Sequence variants of a minibinder against P53 and DNA-damage regulated 1

The target is P53 and DNA-damage regulated 1 from Eupercaria, or possibly one domain of it.

Target sequence: MDAETQRVLEFLTQVEETAEDVLSTKQQIVDLDSKRNRNREALSAIKNEMSDTEKVKVCFGSIFIKFPKLKTTEMIHKDQQQLDEEIKALRKGLKEKVNRLNEIQGKPELKGYRIAPLSSDEVKIINSFLKG

Starting binder sequence: SRELARRLKRLVRIAIRVAREAGDDSISPEERTQYLKLFAVFLTRIEQLIGLDPSLKAYADRKLGEKVKRRVRKAMRLLQ

Backbone model:
Amino acid sequence: MDAETQRVLEFLTQVEETAEDVLSTKQQIVDLDSKRNRNREALSAIKNEMSDTEKVKVCFGSIFIKFPKLKTTEMIHKDQQQLDEEIKALRKGLKEKVNRLNEIQGKPELKGYRIAPLSSDEVKIINSFLKG
Amino acid sequence: SRELARRLKRLVRIAIRVAREAGDDSISPEERTQYLKLFAVFLTRIEQLIGLDPSLKAYADRKLGEKVKRRVRKAMRLLQ
Repeated sequence: MDAETQRVLEFLTQVEETAEDVLSTKQQIVDLDSKRNRNREALSAIKNEMSDTEKVKVCFGSIFIKFPKLKTTEMIHKDQQQLDEEIKALRKGLKEKVNRLNEIQGKPELKGYRIAPLSSDEVKIINSFLKG
Repeated sequence: SRELARRLKRLVRIAIRVAREAGDDSISPEERTQYLKLFAVFLTRIEQLIGLDPSLKAYADRKLGEKVKRRVRKAMRLLQ
């Protein structure tokens, strides 16, 4: 196996690992966002449909526990804060992983937190694929 | 070689997943651009492997067929 082939194969390991990290990070964000949406629905239902003296069934895995409305609302708000922080960190990590892929290719187009538009080279290779 | 064929199959599998994500209606334009940039990275590497072993082209063409192209075309259209 010649040196060019060896170099290509070593580089591919980095690309494959980073791409799988990107896809996994995206799935984690989707899962956490679903939890945030369920929490928003729960808060709305508690606020709009329950009196202050009612208790709310809260699910911990497969177990339901009844809590006062105010305590339940507090618990959900704390969970939302933590989810917000986790999602923010995952999104920052996602952008960094995409940036790292671009750097590995020797064509860094992103700096900091924003994703650059598709470059002319990127558009060319995608369009060539679509025609072929 | 067996090594190049194995690596191509992995790249193609991942590229198909990336194309599916890029064509998702519910993602933001920024996310869609991220997936298309990633897809371009994979196309570049697949072409590089085919350059080293041209017999791999038939496999790549078969797997990255019209279904994948439709998803990528959709993603490009949604960014306009």

All structures and binding effects described here come from computation, and none has been measured.

The first variant changes binder Leu11 to Ala in helix 1, where the leucine rests against target Leu12 and Glu16. Bearing this substitution, the binder is predicted to bind more strongly, and it becomes the current lead. Alanine keeps only the Leu12 contact, while binder Arg17 and Asp24 gain salt bridges to target Glu20 and Lys26, respectively. A smaller side chain may let the helices settle together more comfortably.

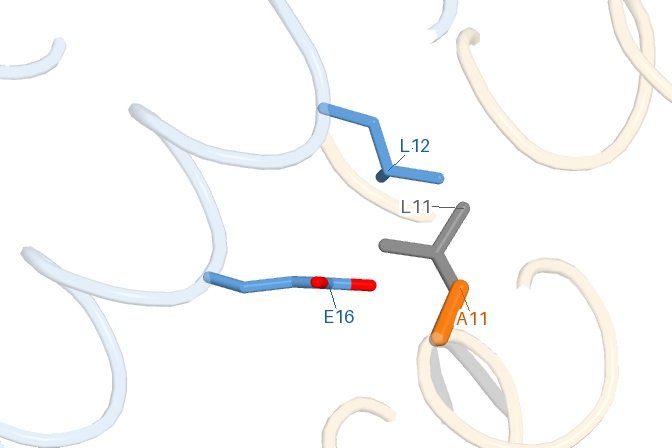
Binder Leu11 (gray) to Ala (orange), with target Leu12 and Glu16 (blue). Each close-up shows one of several predicted models, with close polar atoms joined by dashes; the discussion ignores those that don't recur across predictions.

Binder Leu4, which touches target Leu9, is changed to Lys. The predicted effect on binding is negative relative to the current lead. Lysine finds no stable partner, and binder Arg7 loses its hydrogen bond to the backbone of target Leu9. A charged residue is probably a poor replacement in this leucine pairing.

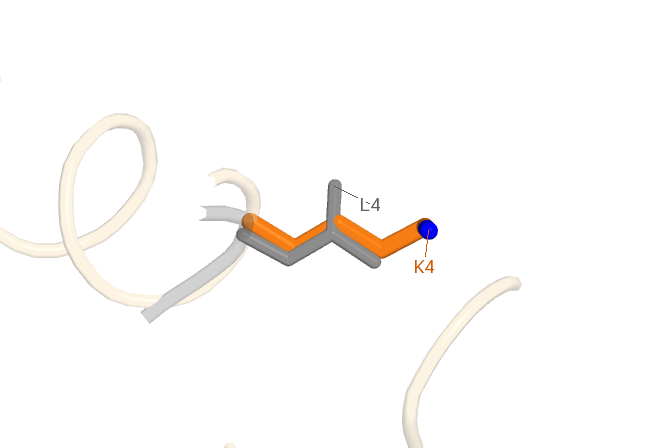
Binder Leu4 to Lys, with the earlier binder superposed on the new pose.

Binder Leu64, a loop residue lying against target Phe129, is changed to Phe. The computed verdict is neutral for binding, so the leucine stays. Phenylalanine meets the same target ring, suggesting that either hydrophobic side chain serves here.

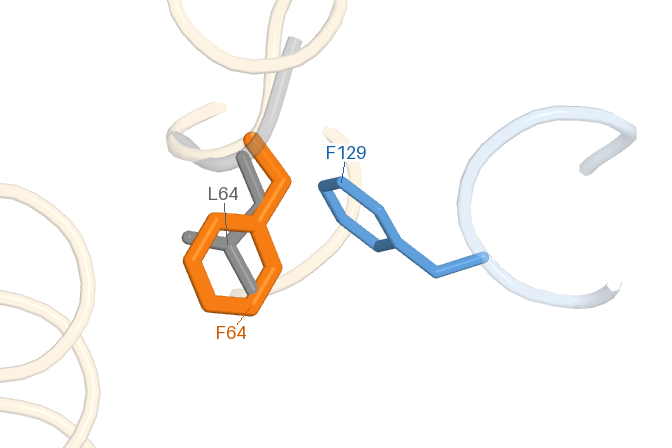
Binder Leu64 to Phe, with target Phe129.

One variant combines binder Ile14 to Tyr with Arg73 to Ile. Ile14 contacts target Glu16 and Glu20, while Arg73, in helix 4, touches target Leu130 and hydrogen bonds to its backbone. With both substitutions, the binder is expected to bind less strongly, and neither is kept. Tyrosine contacts target Glu20 and Leu23, and isoleucine stays against Leu130 without the hydrogen bond. Binder Arg7 also loses hold of target Leu9. Added bulk on helix 1, the missing bond from helix 4, or both could be responsible.

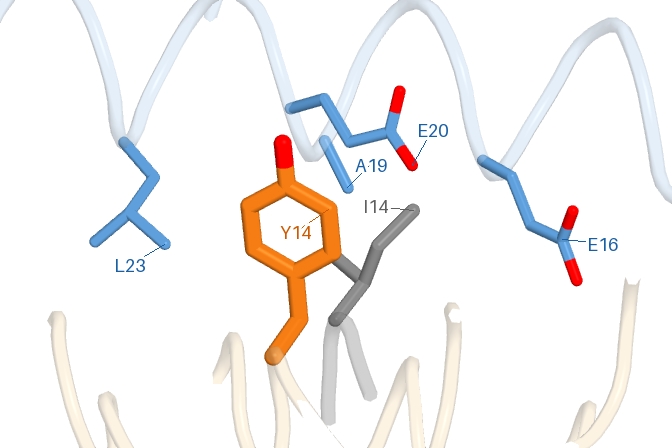
Binder Ile14 to Tyr, with target Glu16, Ala19, Glu20 and Leu23.

Binder Arg7 is changed to Gln. The arginine lies along target Leu9 and Leu12, hydrogen bonds to Thr13 and the Leu9 backbone, and forms a salt bridge with Glu16. The modelled effect on binding is negative. Glutamine makes no lasting contact with the target, probably because it lacks both the reach and the positive charge that this network uses.

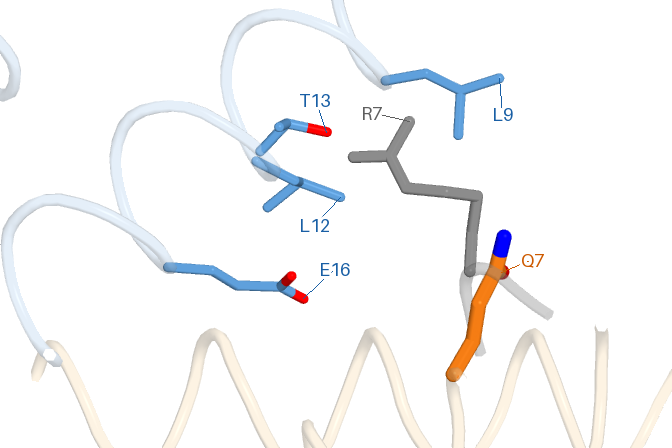
Binder Arg7 to Gln, with target Leu9, Leu12, Thr13 and Glu16.

Binder Ala11, which touches target Leu12 in the current lead, is changed to Trp. The change is predicted to be strongly destabilizing for binding. The binder can no longer be placed reliably on the target, so no new contacts can be assigned. The likely explanation is that an indole ring is much too large for the space between the helices.

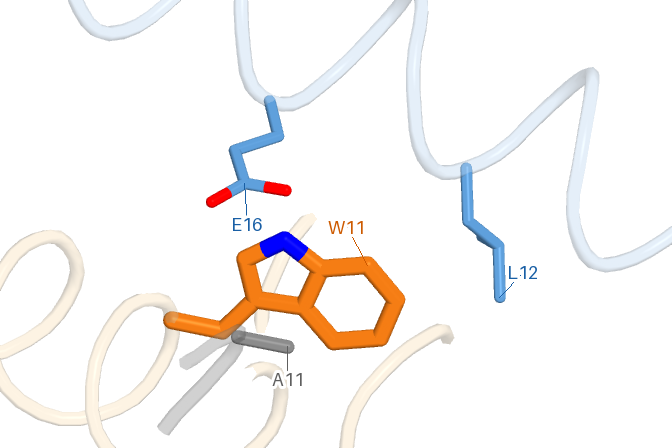
Binder Ala11 to Trp, with target Leu12 and Glu16.

Binder Arg7 to Ile is paired with Leu43 to Phe. Arg7 spans target Leu9, Leu12, Thr13 and Glu16, and Leu43, in helix 2, sits among target Ile125, Ile126 and Phe129. Carrying this pair, the binder has weaker predicted binding than the current lead. Isoleucine retains only Leu9, and phenylalanine only Phe129. Loss of the arginine's polar bonds would agree with the glutamine result, although the contribution of position 43 cannot be separated.

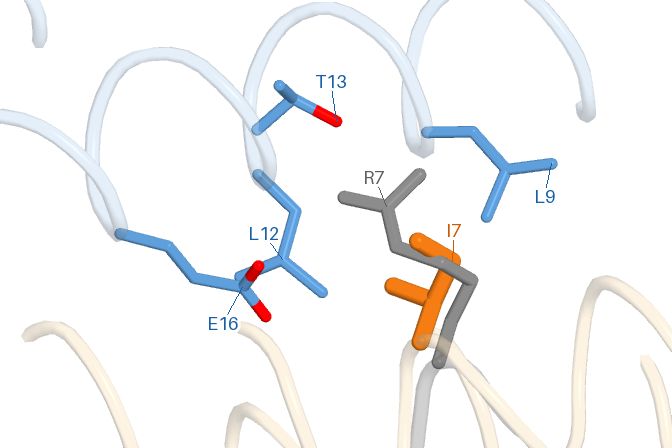
Binder Arg7 to Ile, with target Leu9, Leu12, Thr13 and Glu16.

Binder Arg17, which forms a salt bridge with target Glu20 and touches Leu23, is changed to Trp. The computed effect on binding is negative. Tryptophan keeps the Leu23 contact but cannot pair with the glutamate, and the bridge from binder Asp24 to target Lys26 also disappears. Charge pairing appears more useful here than extra hydrophobic surface.

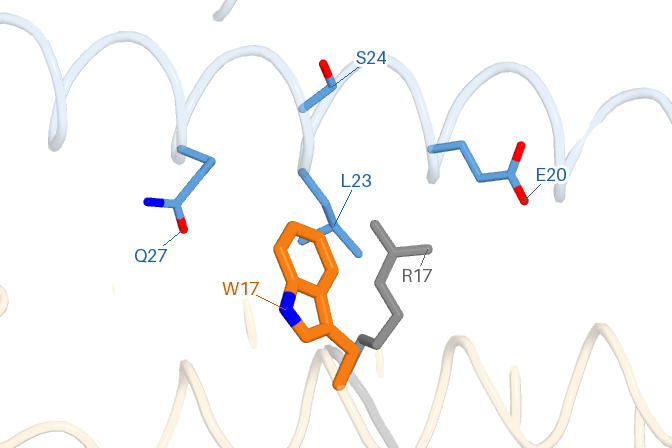
Binder Arg17 to Trp, with target Glu20, Leu23, Ser24 and Gln27.

Binder Ala11, in contact with target Leu12, is next changed to Met. The predicted verdict is destabilizing for binding, so alanine remains. Methionine reaches target Leu12 and Glu16, as the original leucine did, and the bridge from binder Asp24 to target Lys26 is lost. Leucine, methionine and tryptophan all fare worse than alanine, which points to a size limit at this position.

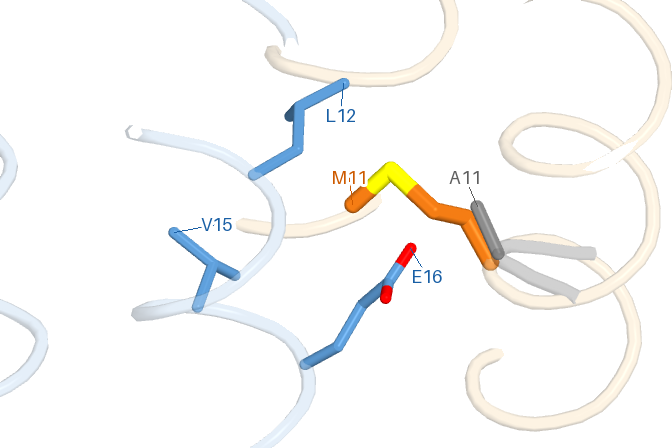
Binder Ala11 to Met, with target Leu12, Val15 and Glu16.

Binder Leu38, in helix 2 against target Ala19 and Leu101, is changed to Asp. With this substitution, the binder is predicted to bind far less strongly. Aspartate holds no consistent contact with the target. The change probably both removes hydrophobic packing and places a negative charge where it is poorly solvated.

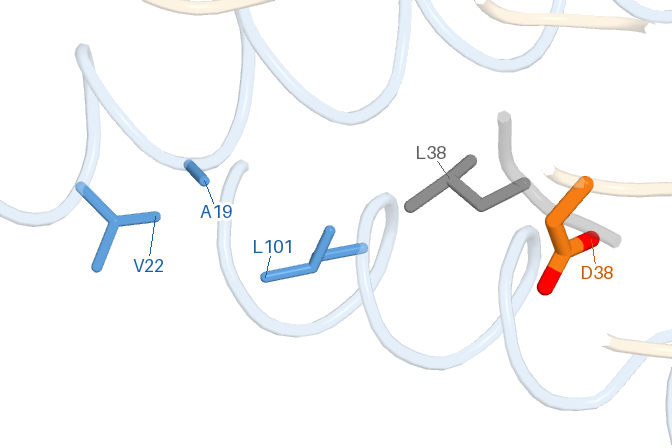
Binder Leu38 to Asp, with target Ala19, Val22 and Leu101.

Binder Arg45, further along helix 2 and touching target Phe11 and Leu12, is changed to Ala. The modelled effect on binding is positive, and this variant, which also carries Ala11, becomes the current lead. The new alanine keeps the Phe11 contact. Elsewhere, binder Ala11 gains a backbone hydrogen bond to target Glu16, and binder Leu52 reaches target Glu4. The arginine had no salt bridge to the target, so removing its charge from a nonpolar patch plausibly helps.

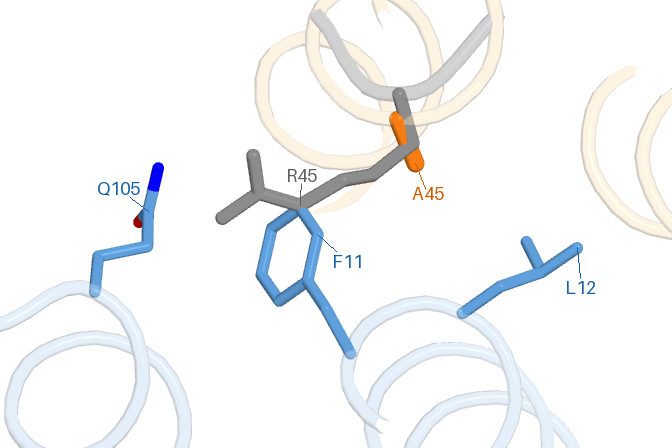
Binder Arg45 to Ala, with target Phe11, Leu12 and Gln105.

Binder Ala45, now resting on target Phe11, is changed to Phe. The change is computed to be neutral for binding, and alanine is retained. The ring contacts target Val8, Phe11, Leu12 and Val15, but binder Val41 loses its contacts with Phe11 and Val15, so gains and losses may cancel. Tolerance of a large ring suggests that the drawback of arginine was its charge more than its size.

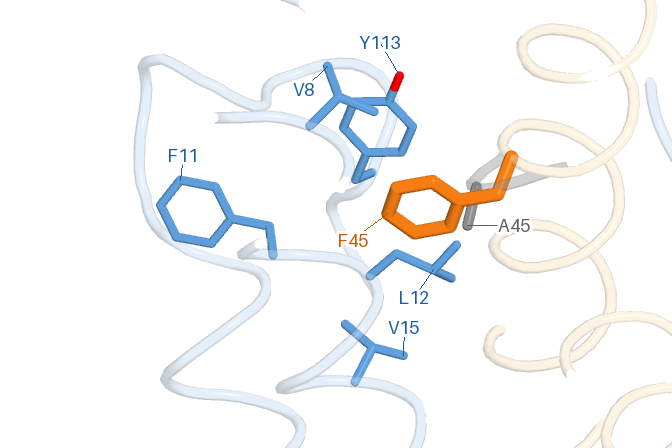
Binder Ala45 to Phe, with target Val8, Phe11, Leu12, Val15 and Tyr113.

Binder Arg7 to Lys is combined with Leu38 to Ala. The arginine engages target Leu9, Leu12, Thr13 and Glu16, and the leucine meets target Ala19 and Leu101. Bearing both changes, the binder is expected to bind less strongly. Lysine keeps the Leu9 contact and the Thr13 hydrogen bond but lacks the Glu16 salt bridge, while alanine touches only Leu101. Either loss could account for the result.

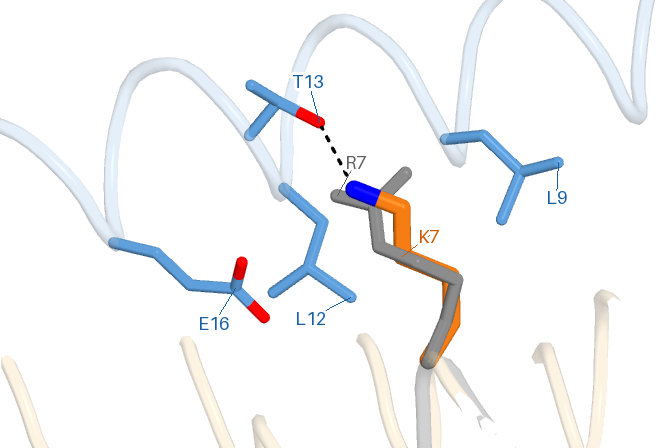
Binder Arg7 to Lys, with target Leu9, Leu12, Thr13 and Glu16.

Binder Lys69, in helix 4, is changed to Leu. The lysine lies against target Phe129 and Leu130 and hydrogen bonds to the backbone of Gly132. The predicted effect on binding is neutral, and the change is not carried forward. Leucine contacts only Leu130, and the binder shifts, bringing its Glu21 against target Leu23 and Lys26. The lysine's hydrogen bond may be dispensable, or the new contacts may offset its loss.

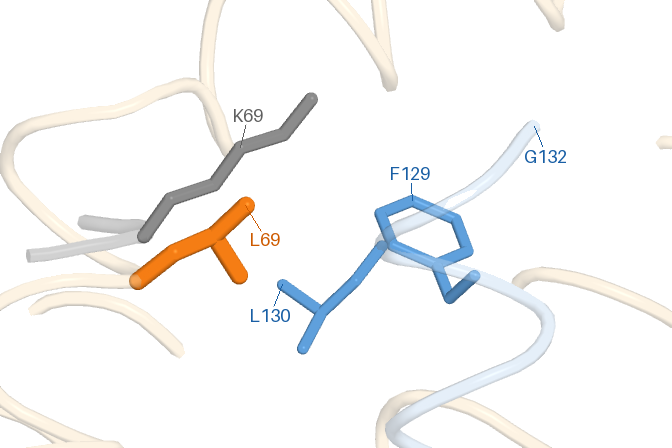
Binder Lys69 to Leu, with target Phe129, Leu130 and Gly132.

Binder Thr33, which faces the target loop residues Ile115, Pro117 and Leu118 from helix 2, is changed to Met. The modelled verdict is neutral for binding, so threonine stays. Methionine touches the same residues, and its extra length seems to add little.

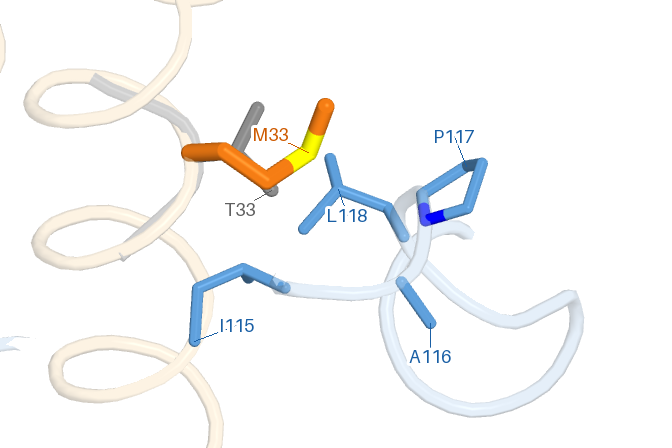
Binder Thr33 to Met, with target Ile115, Ala116, Pro117 and Leu118.

Binder Gln34 to Met is combined with Val41 to Ala, both in helix 2. Gln34 contacts target Val98 and Ile115, and Val41 contacts target Phe11, Val15 and Gln105. With these substitutions, the binder is predicted to bind more strongly, and it becomes the current lead. Methionine keeps the glutamine's partners and adds target Val22 and Leu94. Alanine retains only Val15, while binder Thr44 and Ala45 gain contacts with target Phe11 and Leu12, respectively. Methionine may fill a hydrophobic pocket and alanine may ease the fit of the helix, but neither change is tested alone.

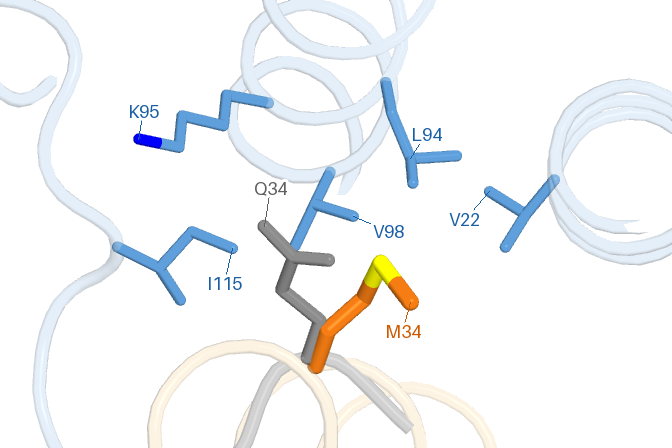
Binder Gln34 to Met, with target Val22, Leu94, Lys95, Val98 and Ile115.

This variant is the best overall, carrying Leu11 to Ala, Gln34 to Met, Val41 to Ala and Arg45 to Ala. Its predicted binding is far better than that of the starting design, and its interface is modelled with confidence.

Final binder sequence: SRELARRLKRAVRIAIRVAREAGDDSISPEERTMYLKLFAAFLTAIEQLIGLDPSLKAYADRKLGEKVKRRVRKAMRLLQ

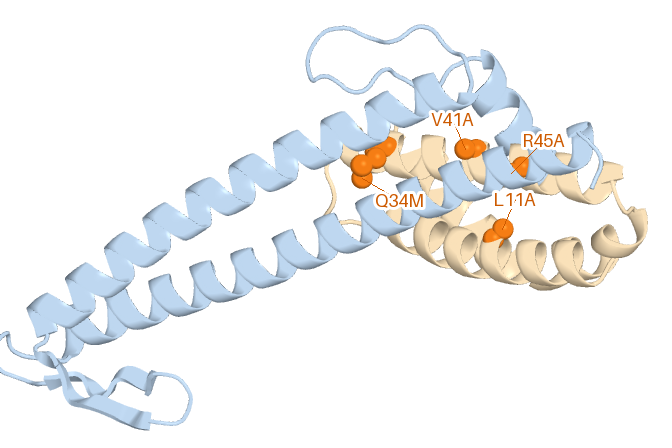
The whole final complex, with the target in pale blue, the binder in pale orange and the side chains that differ from the start as orange spheres.

On binder helix 1, the predictions favor arginines at positions 7 and 17 to pair with target Glu16 and Glu20, a leucine at position 4 against target Leu9, and a side chain as small as alanine at position 11. On helix 2, they favor nonpolar residues facing the target's hydrophobic helical surface: leucine at position 38, alanine or phenylalanine at 45, and methionine at 34 together with alanine at 41. Binder positions 33, 64 and 69, which meet the target's C-terminal region, accept the hydrophobic replacements tried without a predicted gain. The changes to avoid are bulk at position 11, the charged residues tried at 4, 38 and 45, and loss of the salt-bridging arginines, with the largest predicted penalties coming from tryptophan at 11 and aspartate at 38.